Q: The target is an HPr family phosphocarrier protein from Thermoprotei: MTVEASFKILNRLGLHARPAALFVKTCRKFKSKIVIFKGDRMADAKNILQVLALDVNQGDEIKVVIEGEDEKEAYMEIENLIKKVLPEVDRG

The starting minibinder is: EEEEEEEEEEFAEWFRKNFKEFKKAVKKLVEEVEKTEDPEDYEDLVEILEDFVEELKEEHEKFTKEERELVELIEEIIEELKERLKQ

A: All structures and binding outcomes here are computed predictions, not laboratory measurements.

Q: The first step changes binder Phe52, which rests against target Asn47 and Leu49, to Glu. What does that do to the interaction?

A: It tightens the predicted interaction, and this becomes the working design. Glu52 keeps both contacts, adds target Ile48 and forms a salt bridge with target Arg28. That charge pairing probably helps.

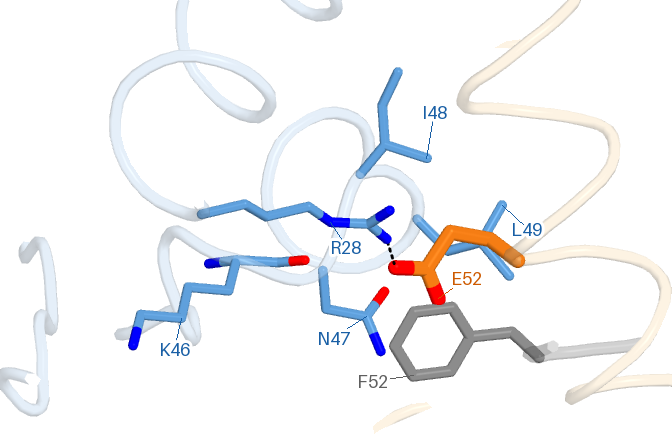
Phe52 to Glu, with the old side chain gray, the new one orange and target residues, including Arg28, Asn47, Ile48 and Leu49, blue. The close-ups each come from a single predicted structure, whose polar contacts are dashed; only those that persist from model to model count as bonds in the text.

Q: Binder Tyr42 only grazes target Ala17 and Arg18. Is the binder worse after Tyr42 to Gln?

A: Yes, it is predicted to bind far worse. Gln42 makes no lasting contact, and binder Asp41 loses a backbone hydrogen bond with target Arg18. The ring may help position its neighbors.

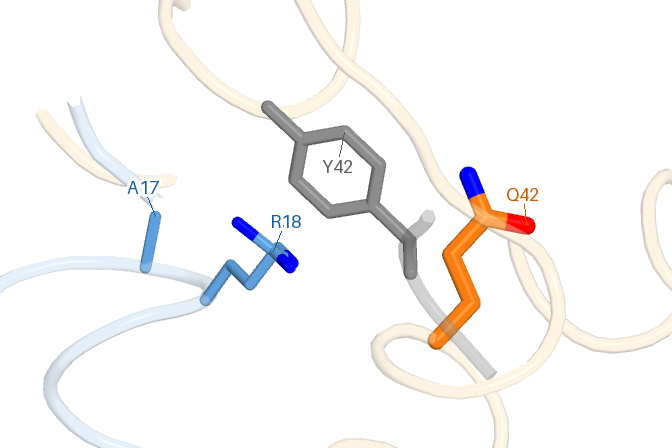
Tyr42 to Gln, with target Ala17 and Arg18.

Q: Binder Asp44 forms a salt bridge with target Lys25. Which way does affinity move with Asp44 to Thr?

A: Downward, in the prediction. Thr44 touches target Ala21 and Lys25, but neutral contact apparently cannot replace the charge pair.

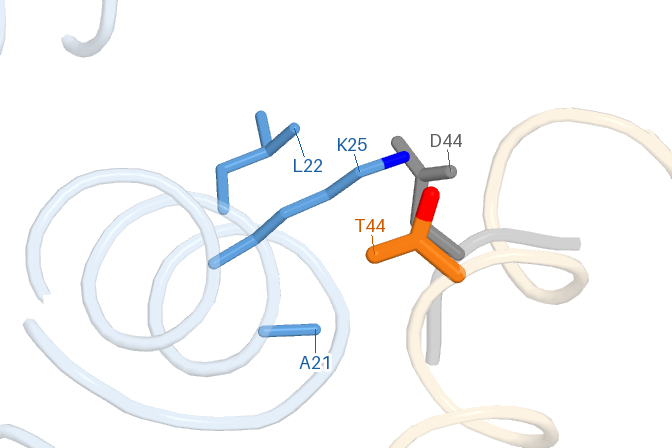
Asp44 to Thr, with target Ala21, Leu22 and Lys25.

Q: At that same salt bridge, is Asp44 to Gln better than the working design, worse or the same?

A: Worse, as modelled. Gln44 still lies against target Lys25 but forms no salt bridge, again suggesting that the charge matters. Asp44 stays.

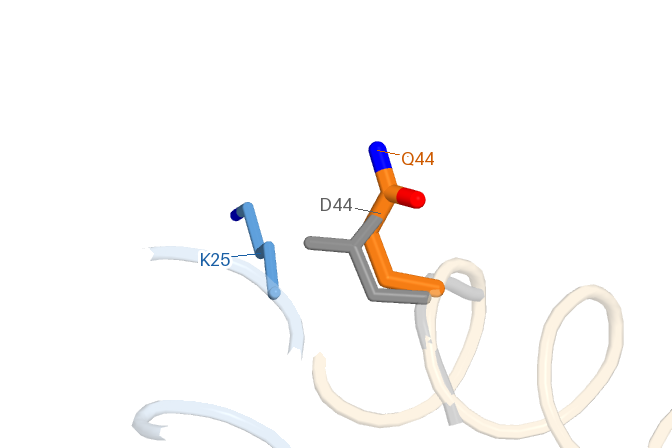
Asp44 to Gln near target Lys25, with the old binder overlaid on the new pose.

Q: Binder Leu45 touches target Ala21. Would the Leu45 to Tyr variant outcompete the working design?

A: Plausibly yes: predicted binding improves, and the edit is kept. Tyr45 contacts target Ala17, Ala21 and Ile48 and hydrogen-bonds to the Ala17 backbone. A broad ring with a polar tip seems to suit this patch, although some contacts from the binder's first helix are lost.

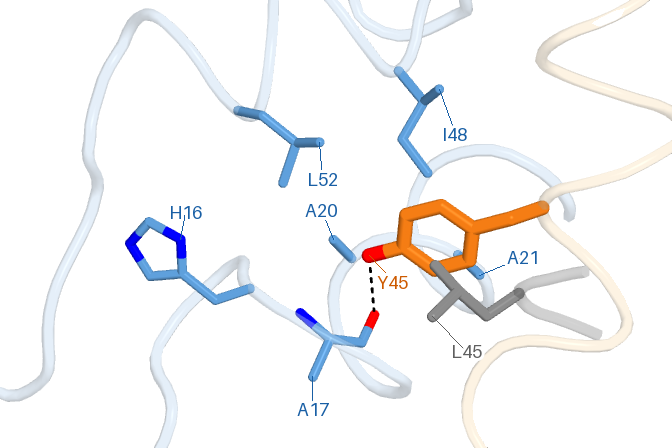
Leu45 to Tyr, with target Ala17, Ala21 and Ile48.

Q: Binder Phe22, in the first helix, meets target Leu49, Gln50 and Ala53. Does Phe22 to His weaken the interaction?

A: No, the computed interaction tightens, and His22 joins the working design. It touches target Leu49 and Ala53 but no longer Gln50. A smaller ring may fit more easily, though the contacts don't explain the gain.

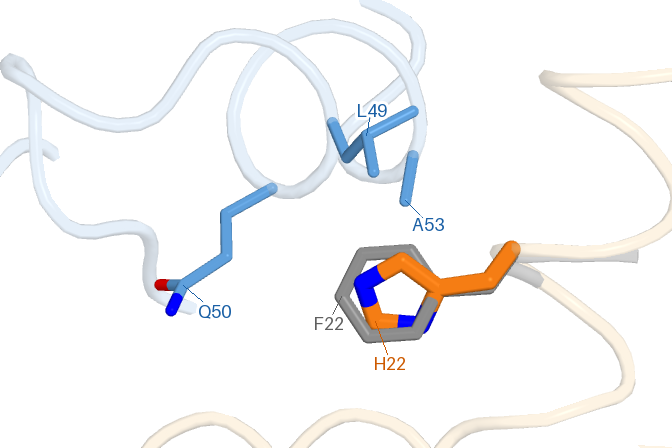
Phe22 to His, with target Leu49, Gln50 and Ala53.

Q: The binder's Leu49 sits against the target's Ile48 and Leu49. What does changing it to Phe do?

A: It loosens the predicted interaction greatly. No reliable bound arrangement emerges, so the new contacts are unknown. The rigid ring may be too bulky for this hydrophobic spot.

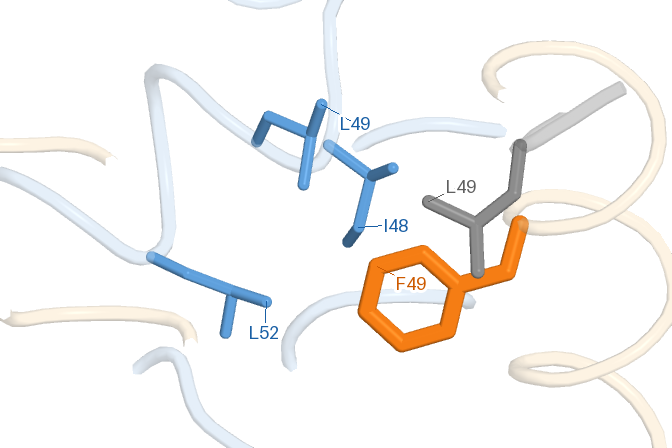
Binder Leu49 to Phe, with target Ile48, Leu49 and Leu52.

Q: Binder Glu52 now pairs with target Arg28, touches Asn47 and Ile48, and hydrogen-bonds to the target backbone at Ile48 and Leu49. Is the binder worse after Glu52 to Tyr?

A: Yes, far worse in the prediction, and its placement on the target is uncertain. A large neutral ring presumably cannot reproduce the carboxylate's bonds.

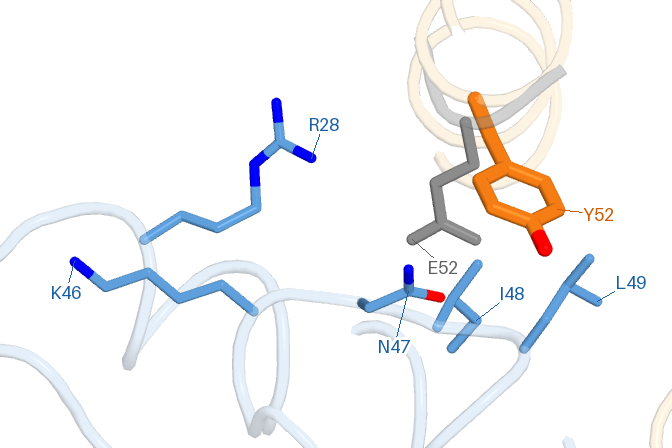
Glu52 to Tyr, with target Arg28, Asn47, Ile48 and Leu49.

Q: Binder Tyr45 covers target Ala17, Ala21 and Ile48 and bonds to the Ala17 backbone. Where does affinity go with Tyr45 to Gln?

A: Sharply downward, as computed. Gln45 retains the hydrogen bond and the target Ile48 contact but stops packing against the two alanines. This suggests that the hydrogen bond is not enough without the ring's surface.

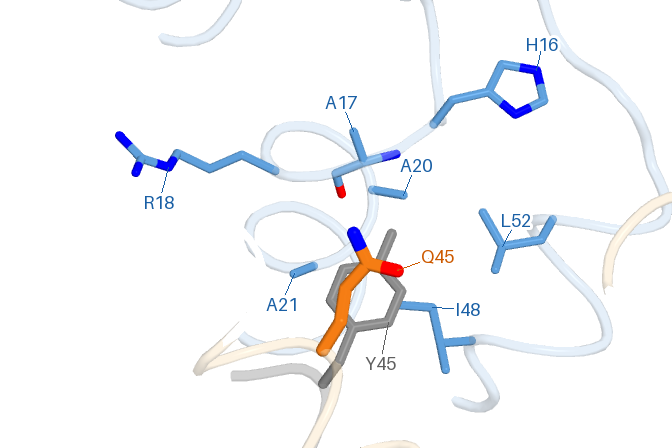
Tyr45 to Gln, with target Ala17, Ala21 and Ile48.

Q: Binder Lys28 just brushes target His16. Is Lys28 to Arg better, worse or the same?

A: Worse, by prediction. The new arginine lies against target His16 and hydrogen-bonds to it, so the contacts don't account for the decline.

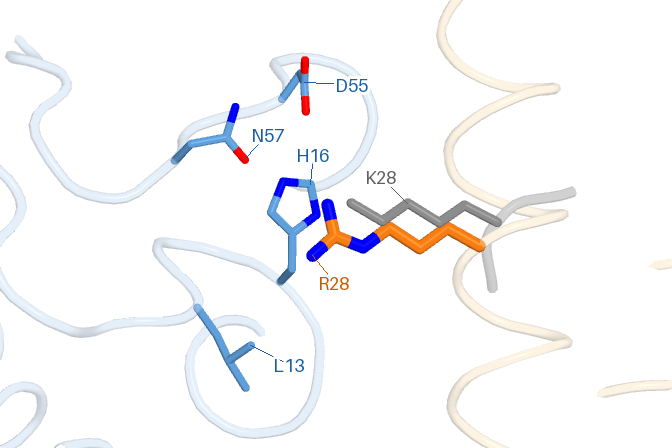
Lys28 to Arg, with target Leu13, His16, Asp55 and Asn57.

Q: Binder Asp41 rests against target Arg18. Would the Asp41 to Leu variant outcompete the working design?

A: No, it is expected to lose by a wide margin. Leu41 still touches target Arg18, but binder Glu52 loses its salt bridge. An acid probably suits the positive surroundings of Arg18 better than a hydrocarbon does.

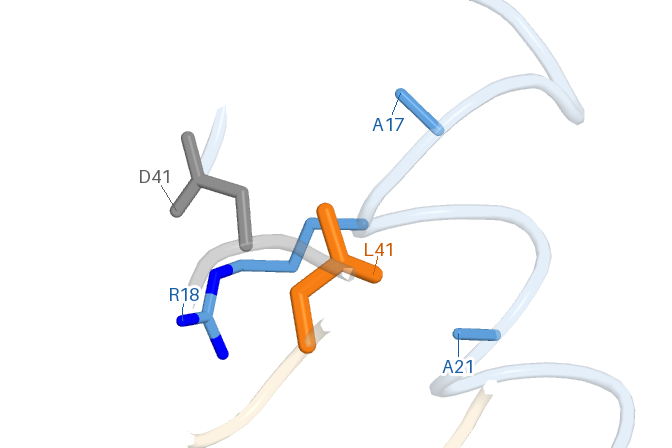
Asp41 to Leu, with target Ala17, Arg18 and Ala21.

Q: Binder Glu52 holds target Arg28 and the nearby backbone. Does Glu52 to Pro weaken the interaction?

A: Yes, the modelled interaction weakens greatly. Pro52 touches target Asn47 and Leu49 with neither the salt bridge nor the hydrogen bonds. Their loss is the likely cause, and proline may also distort the binder's second helix.

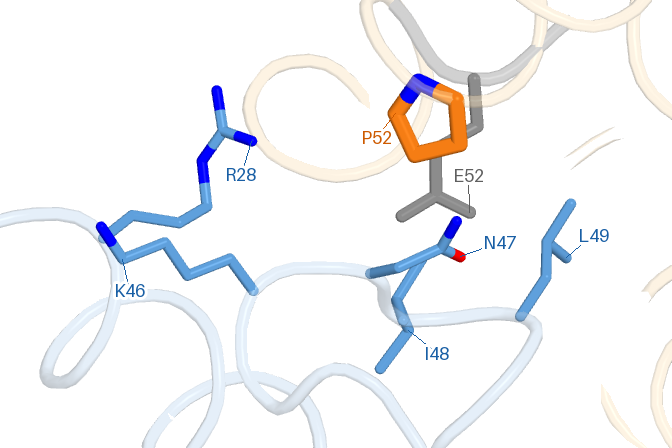
Glu52 to Pro, with target Arg28, Asn47, Ile48 and Leu49.

Q: Binder Asp44 still pairs with target Lys25. What does Asp44 to Asn do to the interaction?

A: It loosens the predicted interaction severely. Asn44 hydrogen-bonds to target Lys25, but the salt bridges here and at binder Glu52 both disappear. Since Asn is nearly Asp's shape, charge is the likeliest explanation, as with Thr and Gln.

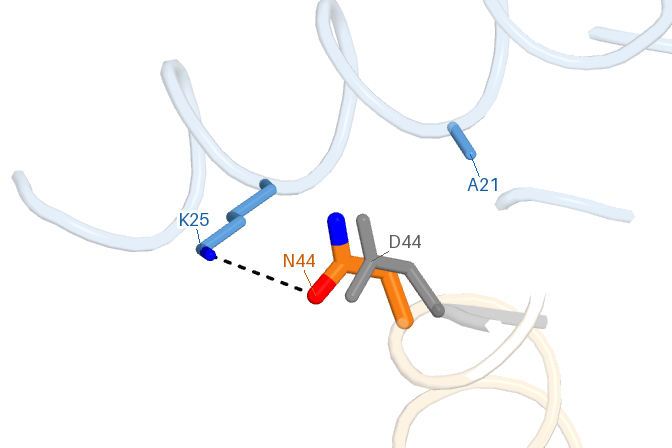
Asp44 to Asn, with target Ala21 and Lys25.

Q: Is the binder worse when its Glu52, bonded to target Arg28 and the target backbone, changes to Ala?

A: Yes, it is predicted to bind far worse. Ala52 reaches only target Leu49. Alanine is small and favors helices, so the missing carboxylate, more than bulk or helix strain, probably links this result to those for Tyr and Pro.

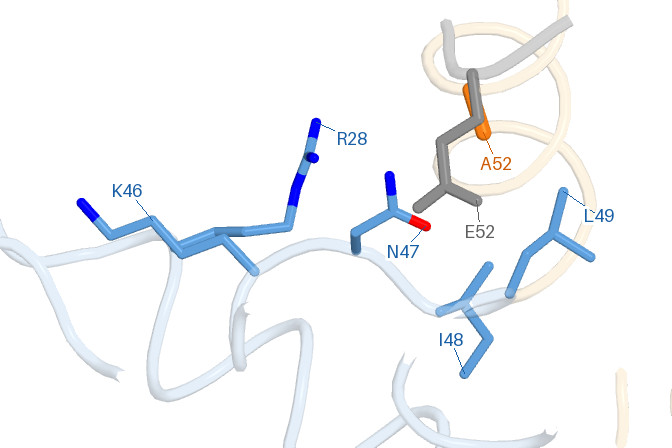
Glu52 to Ala, with target Arg28, Asn47, Ile48 and Leu49.

Q: Binder Glu21 makes glancing contact with target Arg41 and Ala53. Which way does affinity move with Glu21 to Arg?

A: Steeply downward, in the prediction. Arg21 presses against both, bringing its positive charge close to that of target Arg41. Repulsion is the probable cause.

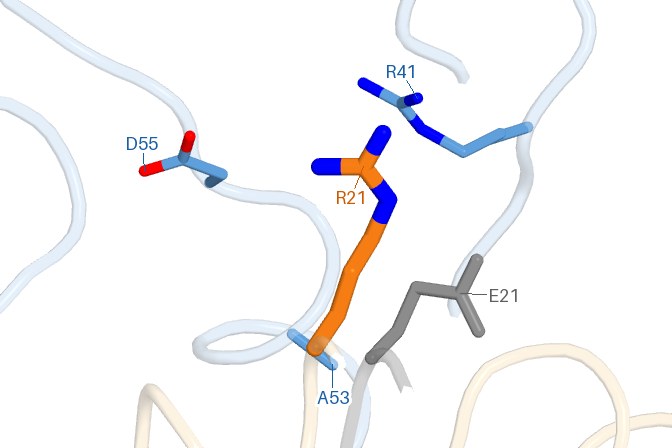
Glu21 to Arg, with target Arg41, Ala53 and Asp55.

Q: This step combines binder edits Trp14 to Tyr, His22 to Ile and Glu54 to Asn. Trp14 touches target Met42 and Gln50, His22 touches target Leu49 and Ala53, and Glu54 has no stable target contact. Better, worse or the same?

A: Better, as modelled, and all three enter the working design. Tyr14 keeps both contacts and adds a hydrogen bond to the target Met42 backbone. Ile22 only skims target Ala53, and Asn54 has no regular partner on the target. The new bond may help, but no edit can be credited alone.

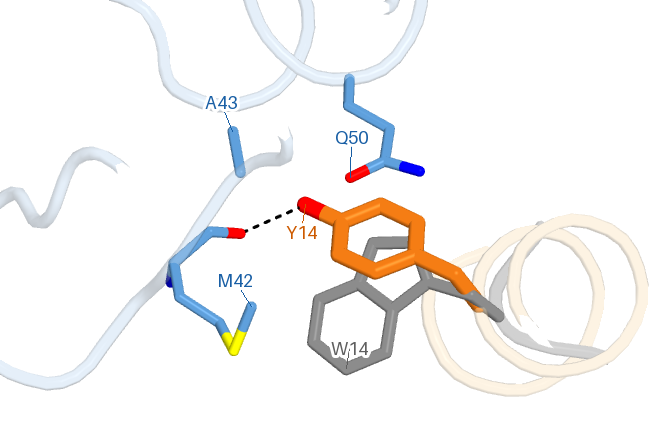
Trp14 to Tyr, with target Met42, Ala43 and Gln50.

Q: Binder Glu21 now lies against target Arg41. Would the Glu21 to Ser variant outcompete the working design?

A: Plausibly not; they are predicted to be about evenly matched, so Glu21 stays. Ser21 hydrogen-bonds to target Arg41, suggesting that a neutral polar group can serve here.

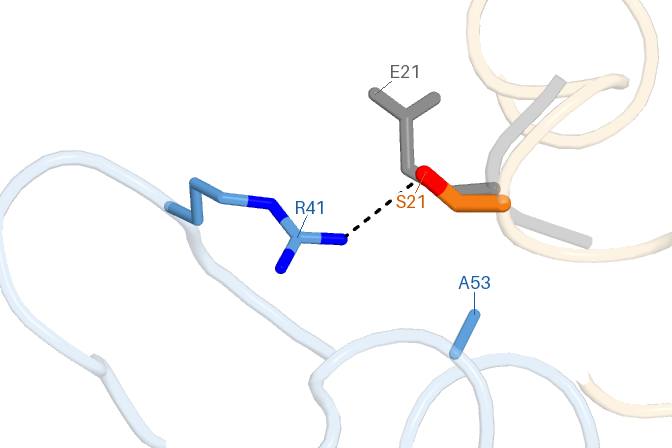
Glu21 to Ser, with target Arg41 and Ala53.

Q: Which design is best overall?

A: The one carrying Trp14 to Tyr, Phe22 to Ile, Leu45 to Tyr, Phe52 to Glu and Glu54 to Asn. It is predicted to bind far better than the start, with a confidently modelled interface: EEEEEEEEEEFAEYFRKNFKEIKKAVKKLVEEVEKTEDPEDYEDYVEILEDEVNELKEEHEKFTKEERELVELIEEIIEELKERLKQ

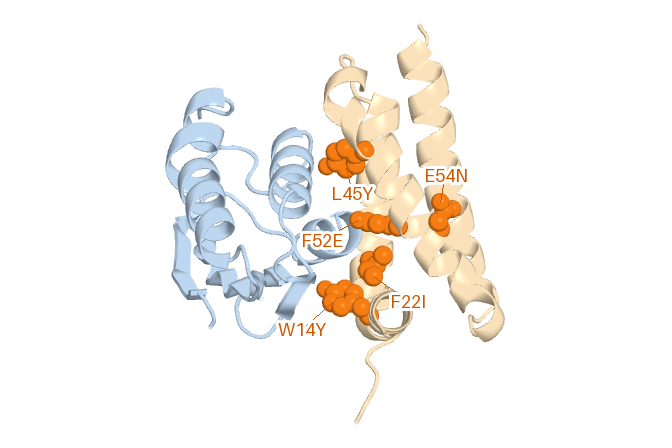
The final complex, with the target pale blue, the binder pale orange and side chains that differ from the start as orange spheres.

Q: What does this target want from a binder?

A: The predictions favor acids on the binder's second helix facing the target's positive residues: Asp41 by Arg18, Asp44 by Lys25 and Glu52 by Arg28, which binder Asp51 also engages. Glu52 additionally bonds to the target backbone.

They also favor tyrosines at binder positions 42 and 45, near target Ala17, and aliphatic side chains at binder positions 48 and 49, over the target's hydrophobic Val24, Ile48 and Leu49. On the first helix, binder Phe11 and Tyr14 pack around target Gln50, although Tyr14 is supported only as part of a combination.

They disfavor neutral replacements at binder positions 41, 44 and 52, Gln in place of the rings at 42 and 45, Phe at 49, and Arg at 21 or 28.